Researcher: The target is the ribosomal protein S18 acetylase RimI from Mesorhizobium, possibly just one domain of it. The site spans helices, strands and loops, with nonpolar side chains alongside charged ones.

Target sequence: MFVRTASERDLPEASRLIGESLHAAYDAIYGADMVDGIARALYSRAALKTAIGRPLSEFLVADDGVAIAGVAFAAAPDDNDRVVDVLGLYVLPALQGRGIGGMLLQELEESFFETERIRLEVDARNLRALGFLEGEGYERKGERREEVLQATLVTLDKSLV

Starting 67-residue minibinder: MVFNWEEARRIARMSEDEMEAYVEERAPDPEERRELLRALRQFVAVWRRAFGRSRRGFRRRRRRRRR

The predicted pose of the binder on its target:
């Protein structure tokens, strides 16, 4: 298994993988209808095609030689290229717990020149994701209320310098 | 599991005209535009059903502010 940059050929499989991962993680929290809406609106093949072309970004897949097992993507905010935001990190539910998420995240951490910090937000109720990120050396930095999904989001970050 | 919370928030607040502009910028193929627009409408509809039940005042204020 190795991590590589995604191409447009990967997008149908990536979209399906992301949808499955979101449903496994969030159906119990947001309801299946809401999760399905999120997956289609943000992570359809068409939506992902825009993400692949984004400047100052990386879009990665974990490739086992047959299929993709995980997807990650991150981008620098428009107004601060010393920080990178992880905008997606997904592993097929059946393949979780095998270090694939760590491989993807480590490759993202190494992909950005001059980046000093990498950060992300996770719903406070997603205990598996929080435990994983802390095991990867991320530290909780704060919380905020997200009103659209009525979620408490935990901000985590890690210094890359 | 990490997703783009800011984009979800932006889409949930879109008007119909904003959704149409959004998909026109992002999907060059007419079929892809139609599929994406359907997805945006579905998300907004689900959000409004859940949010409207918990935010009655918000719904009323939006109606009052229409032109």
């Amino acid at each position: 298994m190795f991590v590589r940059t995604a191409s447009e050929r990967d997008l149908p499989e990536a979209s399906r993988l992301i949808g499955e991962s979101l449903h496994a993680a969030y159906d119990a929290i947001y309801g299946a209808d809401m999760v399905d809406g999120i997956a289609r609106a943000l992570y359809s093949r068409a939506a992902l095609k825009t993400a692949i072309g984004r400047p100052l970004s990386e879009f990665l897949v974990a490739d086992d030689g047959v299929a993709i097992a995980g997807v990650a993507f991150a981008a620098a905010p428009d107004d601060n290229d010393r920080v990178v935001d992880v905008l997606g990190l997904y592993v097929l539910p059946a393949l979780q717990g095998r270090g694939i998420g760590g491989m993807l995240l480590q490759e993202l951490e190494e992909s950005f020149f001059e980046t000093e910090r990498i950060r992300l937000e996770v719903d406070a109720r997603n205990l598996r994701a929080l435990g994983f990120l802390e095991g990867e050396g991320y530290e909780r930095k704060g919380e905020r209320r997200e009103e659209v999904l009525q979620a408490t989001l935990v901000t985590l970050d890690k210094s890359l310098v | 599991m990490v997703f783009n919370w800011e984009e979800a928030r932006r889409i949930a607040r879109m008007s119909e005209d904003e959704m149409e502009a959004y998909v026109e910028e992002r999907a060059p193929d007419p079929e892809e535009r139609r599929e994406l627009l359907r997805a945006l409408r579905q998300f907004v509809a689900v959000w409004r059903r859940a949010f409207g039940r918990s935010r009655r005042g918000f719904r009323r204020r939006r109606r009052r502010r229409r032109r």

How do they meet?

Modeller: All structures and outcomes here are computed, with nothing measured. The binder's N-terminal loop lies against target Tyr26, Tyr43 and the strand from Val86 to Tyr90. Its first helix reaches target Val148 and Leu149, and its third follows the target helix from Asp33 to Ala41.

Researcher: Do A39E and L40A make it bind better?

Modeller: No, predicted binding stays about the same. In the third helix, Glu39 adds a salt bridge to target Arg40, while shortening Leu40 gives up contact with target Ala41. The effects may cancel, and the starting design stays.

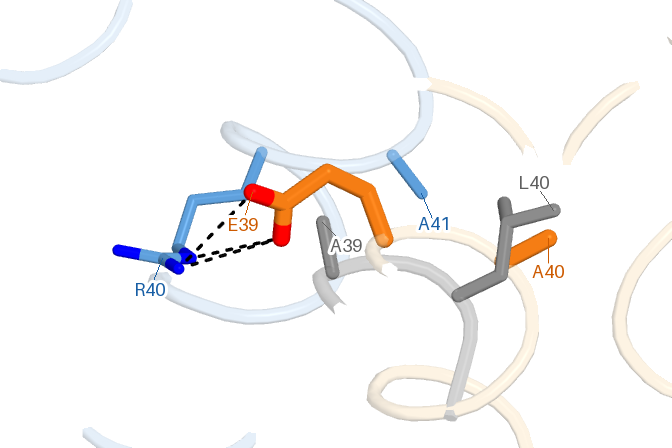
A39E and L40A beside target Arg40 and Ala41, with old side chains gray, new ones orange and target residues blue. Here and below, any dashes link polar atoms that lie close in one sampled model; the text counts only contacts that most of the models share.

Researcher: What is the net effect of F3I with W5Y?

Modeller: A predicted gain, making this the best design so far. In the loop, Ile3 keeps target Tyr26 and Ile38, trading Tyr43 and Leu149 for Leu22. In the first helix, Tyr5 retains target Leu149 and Leu153 and hydrogen-bonds to Tyr30, which tryptophan only rested against. Smaller side chains may fit better, though neither edit can be credited alone.

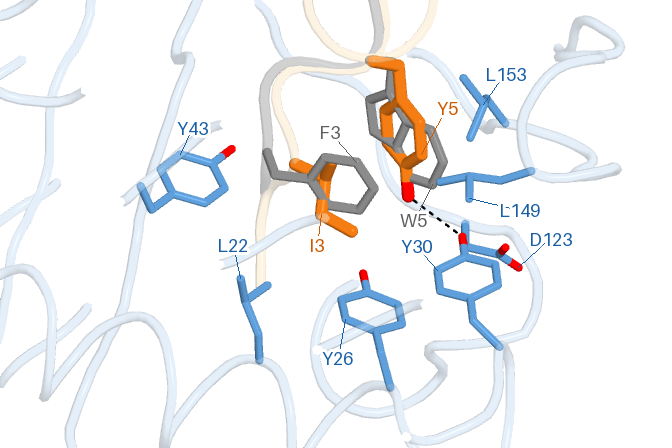
F3I and W5Y among target Leu22, Tyr26, Tyr30, Leu149 and Leu153.

Researcher: Would A8L with I11E be a step backward?

Modeller: Yes, predicted binding worsens. In the first helix, Leu8 reaches target Ile38, Leu42, Val148 and Leu149, where alanine made little contact, but binder Ile3 loses target Ile38. Glu11 only grazes target Leu42, against which isoleucine sat. Crowding, or charge beside a nonpolar patch, could be responsible.

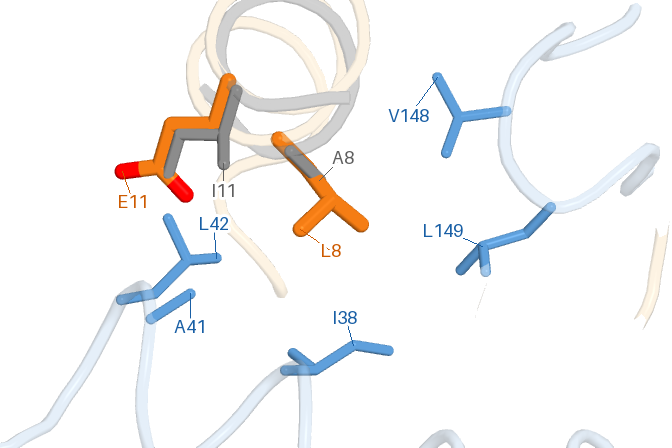
A8L and I11E near target Ile38, Leu42, Val148 and Leu149.

Researcher: Do A8Y and R49G improve binding?

Modeller: No, it is predicted to be far worse. Tyr8 meets target Ile38, Val148 and Leu149, but binder Arg9 loses target Val148. Binder position 49 has no stable contact either way. The ring may crowd its neighbours, and glycine may loosen the third helix.

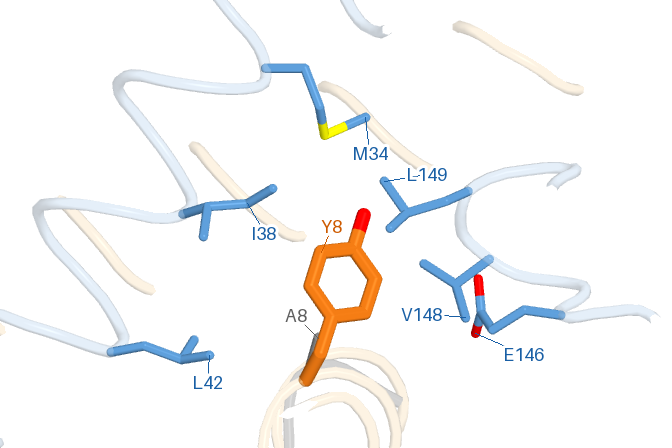
A8Y beside target Ile38, Leu42, Val148 and Leu149.

Researcher: What do V2Q and I3E do overall?

Modeller: They bring a large predicted loss. The binder cannot be placed reliably, so its new contacts are unknown. Val2 lay against target Leu87 and Gly88, and Ile3 against target Leu22, Tyr26 and Ile38. Burying polar or charged groups there is probably costly.

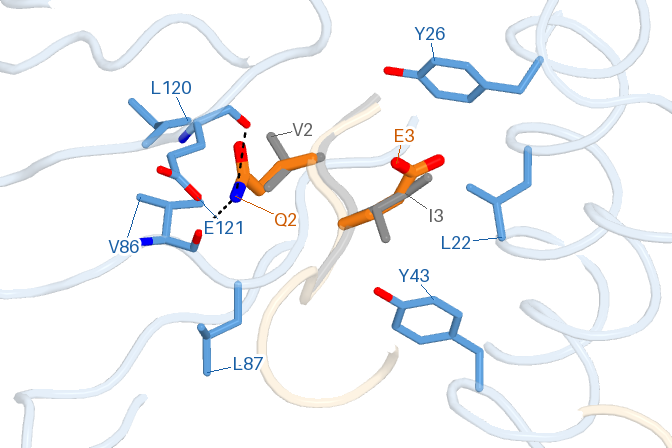
V2Q and I3E with target Leu22, Tyr26, Tyr43 and Leu87.

Researcher: Would M1Y with V2Y set the binder back?

Modeller: Yes, modelled binding weakens. The backbone hydrogen bonds survive, but Tyr1 loses methionine's packing against target Leu89, and Tyr2 loses valine's against target Leu87. Two rings may be too bulky along this strand.

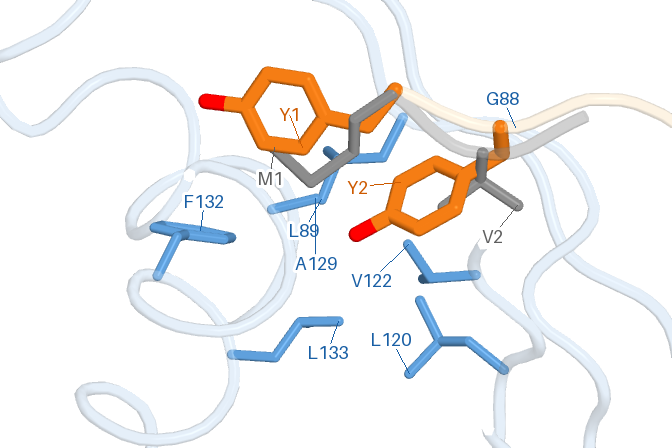
M1Y and V2Y near target Gly88, Leu89, Ala129 and Phe132.

Researcher: Does N4D with V46T help?

Modeller: No, predicted binding is about level. Asp4 keeps the loop's backbone hydrogen bond to target Tyr43 but loses contact with Leu87. In the third helix, Thr46 touches target Asp33 and Met34 just as the similarly shaped valine does. Neither edit is kept.

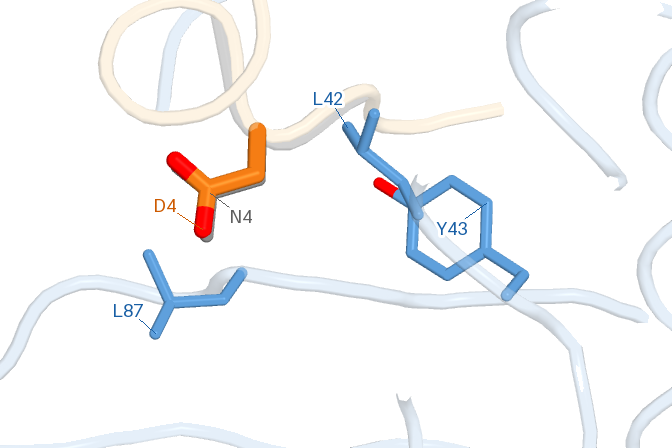
N4D beside target Leu42, Tyr43 and Leu87.

Researcher: What is the net effect of A39Y?

Modeller: A gain in predicted binding, and it joins the best design so far. Alanine touched only target Arg40, whereas tyrosine also reaches Ser44. The ring probably helps by covering more surface.

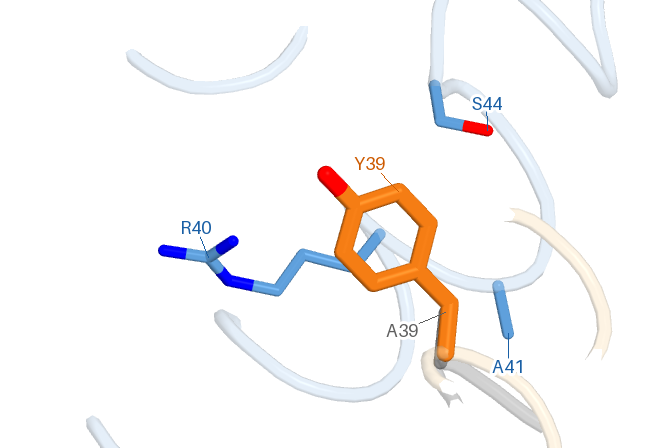
A39Y with target Arg40, Ala41 and Ser44.

Researcher: Would N4D with S54L be a step backward?

Modeller: No, the prediction is more like standing still. Asp4 keeps its backbone bond to target Tyr43 and picks up Leu87. In the third helix, Leu54 only brushes target Gln150, where serine had no lasting contact. Both edits are dropped.

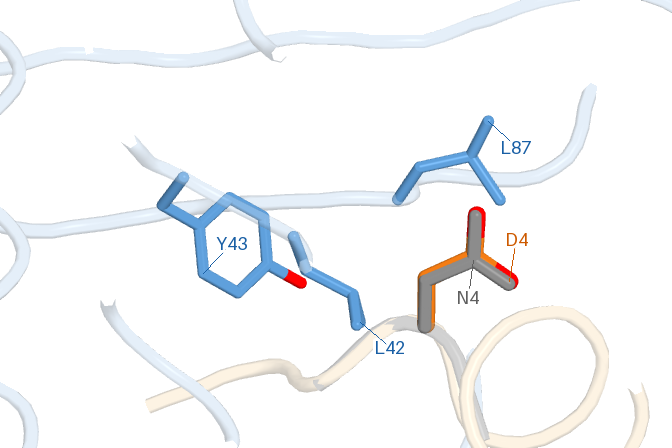
N4D near target Leu42, Tyr43 and Leu87.

Researcher: Does N4D alone improve binding?

Modeller: No, computed binding hardly moves, so Asn4 stays. Aspartate again adds contact with target Leu87. The bond to target Tyr43 uses the binder's backbone, which may explain why either side chain serves.

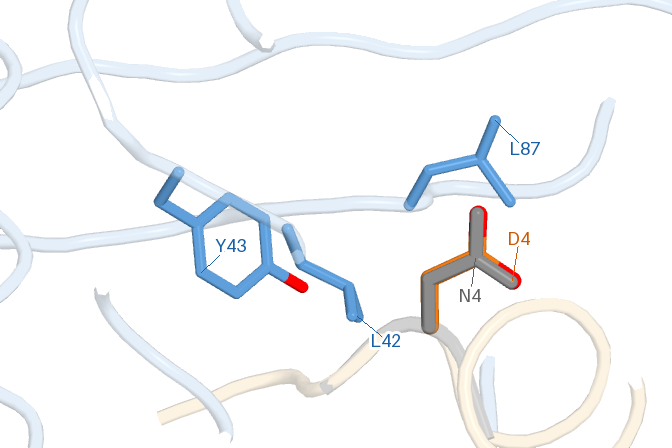
N4D with target Leu42, Tyr43 and Leu87.

Researcher: What comes of F43L with V46T?

Modeller: A large predicted loss. Phe43 in the third helix spans target Met34, Gly37, Ile38 and Ala41, while leucine keeps only Gly37. Thr46 loses target Asp33, and salt bridges disappear elsewhere. Since V46T was tolerated alongside N4D, the missing ring is the likelier cause, though it is not isolated.

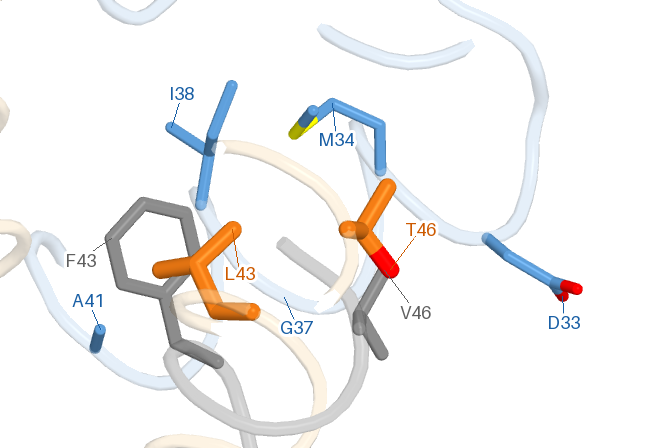
F43L and V46T against target Asp33, Met34, Gly37, Ile38 and Ala41.

Researcher: Would F58L hurt?

Modeller: No, predicted binding holds about steady. Neither side chain at this loop position has a lasting target contact. Binder Glu35 loses its salt bridge to target Arg45 without evident cost. The edit is not kept.

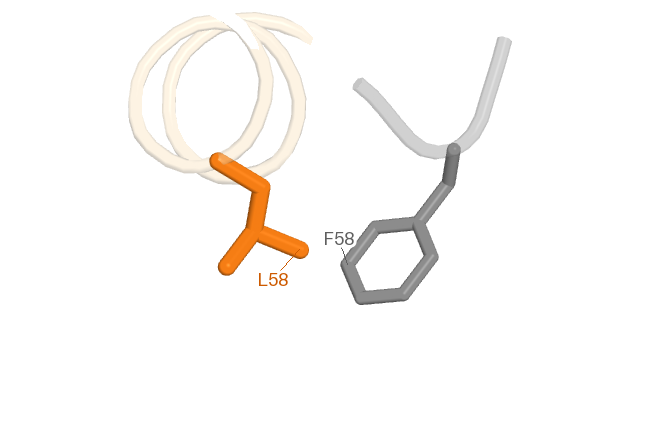
F58L, with the old binder laid onto the new pose and no target residue close enough to draw.

Researcher: Do Y5R and E35Y strengthen binding?

Modeller: No, the prediction is far worse, with no dependable placement of the binder. The edits remove Tyr5, which bonded to target Tyr30 and lay against Leu149 and Leu153, and third-helix Glu35, which paired with target Arg45. Arginine may suit those leucines poorly, but either edit could contribute.

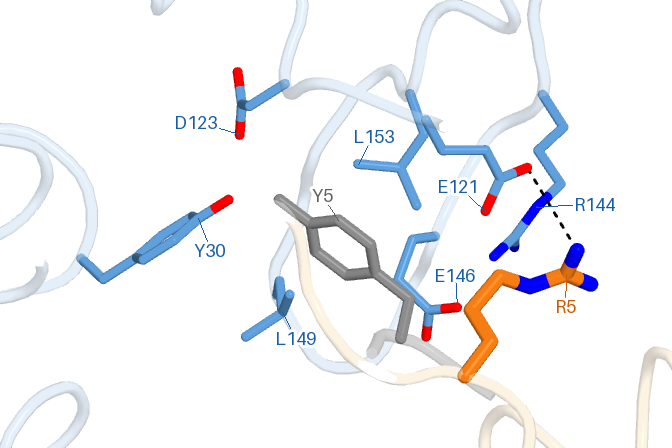
Y5R among target Tyr30, Arg144, Glu146, Leu149 and Leu153.

Researcher: What is the net effect of E32D with Y39F?

Modeller: A predicted gain, so this variant becomes the best design so far. In the third helix, Glu32 paired with target Lys49, while the shorter Asp32 bridges both Arg45 and Lys49 and touches Ala46. Phe39 keeps target Arg40 and Ser44, suggesting the hydroxyl is dispensable. Better charge pairing is plausible, although the edits come together.

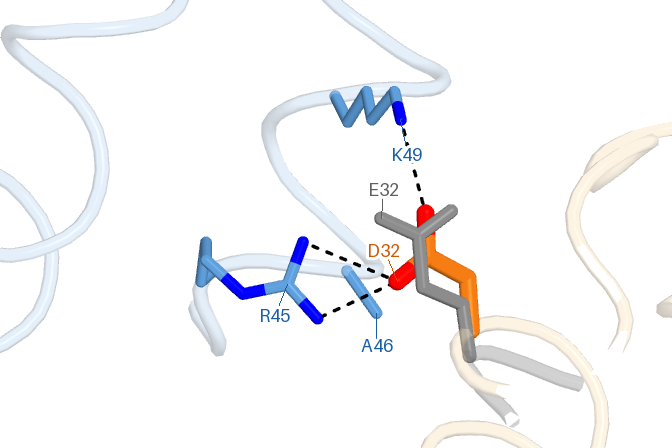
E32D beside target Arg45, Ala46 and Lys49.

Researcher: Would N4D with V46T be a step backward now?

Modeller: No, the modelled result is roughly a tie, and neither is adopted. Asp4 preserves the backbone bond to target Tyr43, and Thr46 the contacts with target Asp33 and Met34.

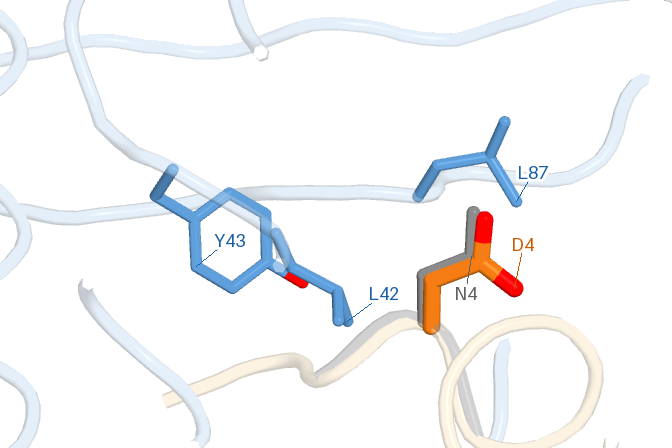
N4D alongside target Leu42, Tyr43 and Leu87.

Researcher: Does V2G make it bind better?

Modeller: No, expected binding is much the same. Glycine gives up packing against target Leu87 and Gly88 but keeps the backbone bond to Tyr90, and binder Met1 gains target Leu133. Val2 stays, though its backbone seems to matter more than its side chain.

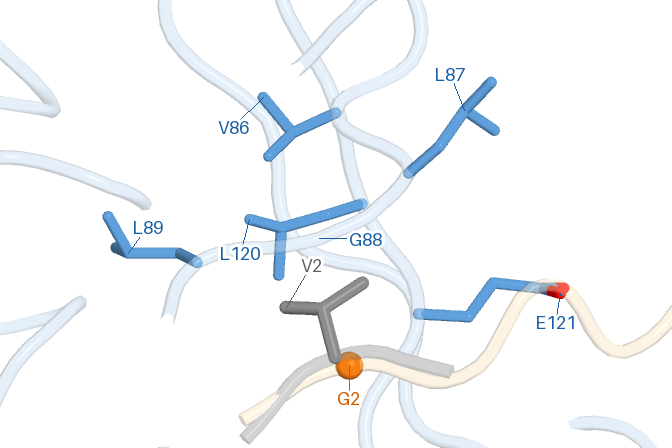
V2G near target Val86, Leu87, Gly88 and Leu89.

Researcher: What is the balance for V2G with F51Y?

Modeller: No net effect is predicted, so neither is kept. Gly2 behaves as before. In the third helix, Tyr51 retains target Met34, Leu149 and Gln150 but loses Val148. Binder Met1 again gains target Leu133, this time losing its bond to target Tyr26.

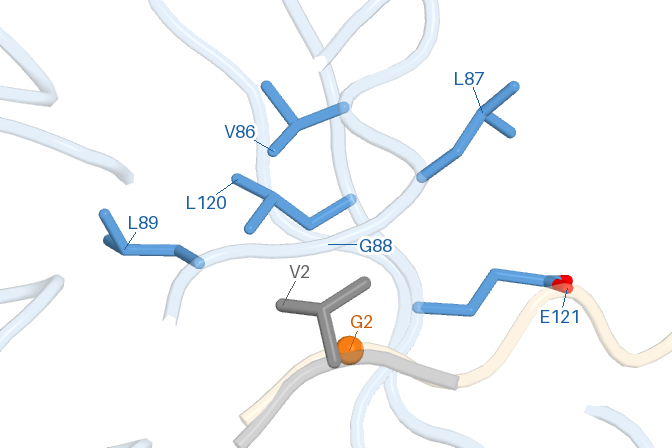
V2G with target Leu87, Gly88, Leu120 and Glu121.

Researcher: Would M1F with N4I be a setback?

Modeller: Yes, predicted binding worsens greatly. Phe1 keeps methionine's contacts and adds target Val122 and Leu133. Ile4 keeps its backbone bond and adds packing against target Tyr43 and Leu87. These contacts do not explain the loss.

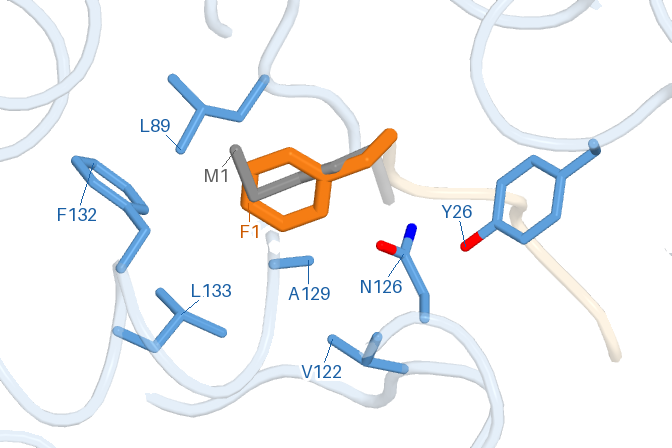
M1F among target Leu89, Val122, Ala129, Phe132 and Leu133.

Researcher: Do E35N and R55M improve binding?

Modeller: No, it is predicted to weaken. Neutral Asn35 loses the salt bridge to target Arg45, and binder Phe51 loses target Leu149. Position 55, farther along the third helix, has no stable contact either way. The lost charge may matter, but that bridge also vanishes harmlessly with F58L and V2G, so the cause is uncertain.

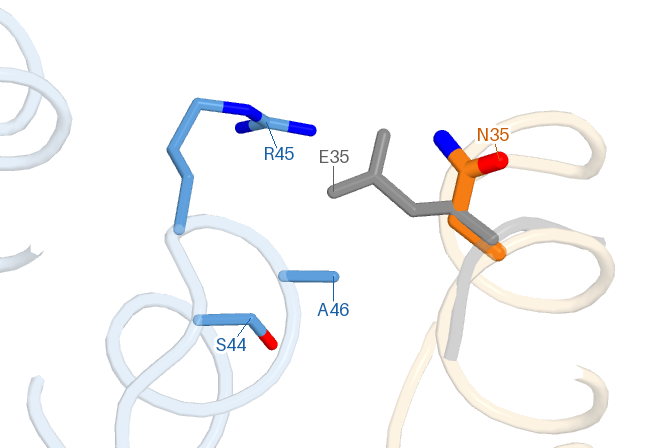
E35N beside target Ser44, Arg45 and Ala46.

Researcher: Which design is best overall?

Modeller: The one carrying F3I, W5Y, E32D and A39F relative to the start. Its predicted binding is far better, and its interface is modelled with confidence.

Final sequence: MVINYEEARRIARMSEDEMEAYVEERAPDPEDRRELLRFLRQFVAVWRRAFGRSRRGFRRRRRRRRR

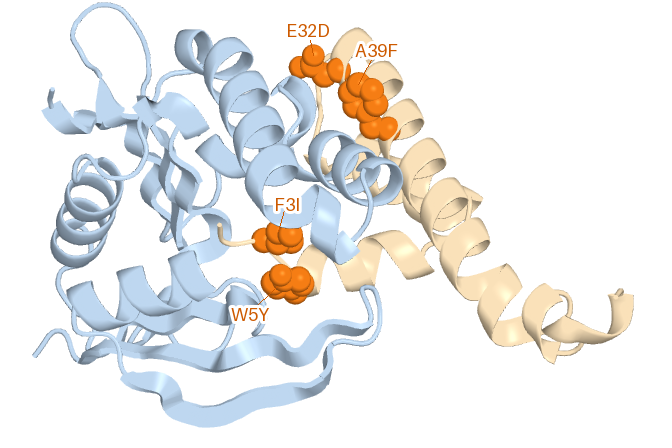
The final complex, with the target pale blue, the binder pale orange and side chains that differ from the start as orange spheres.

Researcher: What does this target want from a binder?

Modeller: The predictions favor an N-terminal loop whose backbone bonds to target Tyr26, Tyr43, Leu89 and Tyr90, with flexible, nonpolar Met1 and compact Ile3, followed by Tyr5 bonding to target Tyr30. In the binder's third helix, they favor a ring at 43 over target Gly37 and Ile38, another at 39 against target Arg40 and Ser44, and acidic residues at 32 and probably 35 facing target Arg45 and Lys49. Binder position 2 tolerates glycine, 4 aspartate and 46 threonine.

They disfavor variants with bulk at binder position 8, rings at 1, charges at 3, 5 or 11, or leucine at 43, although each warning comes from paired edits. Added contacts alone are no guarantee of better predicted binding.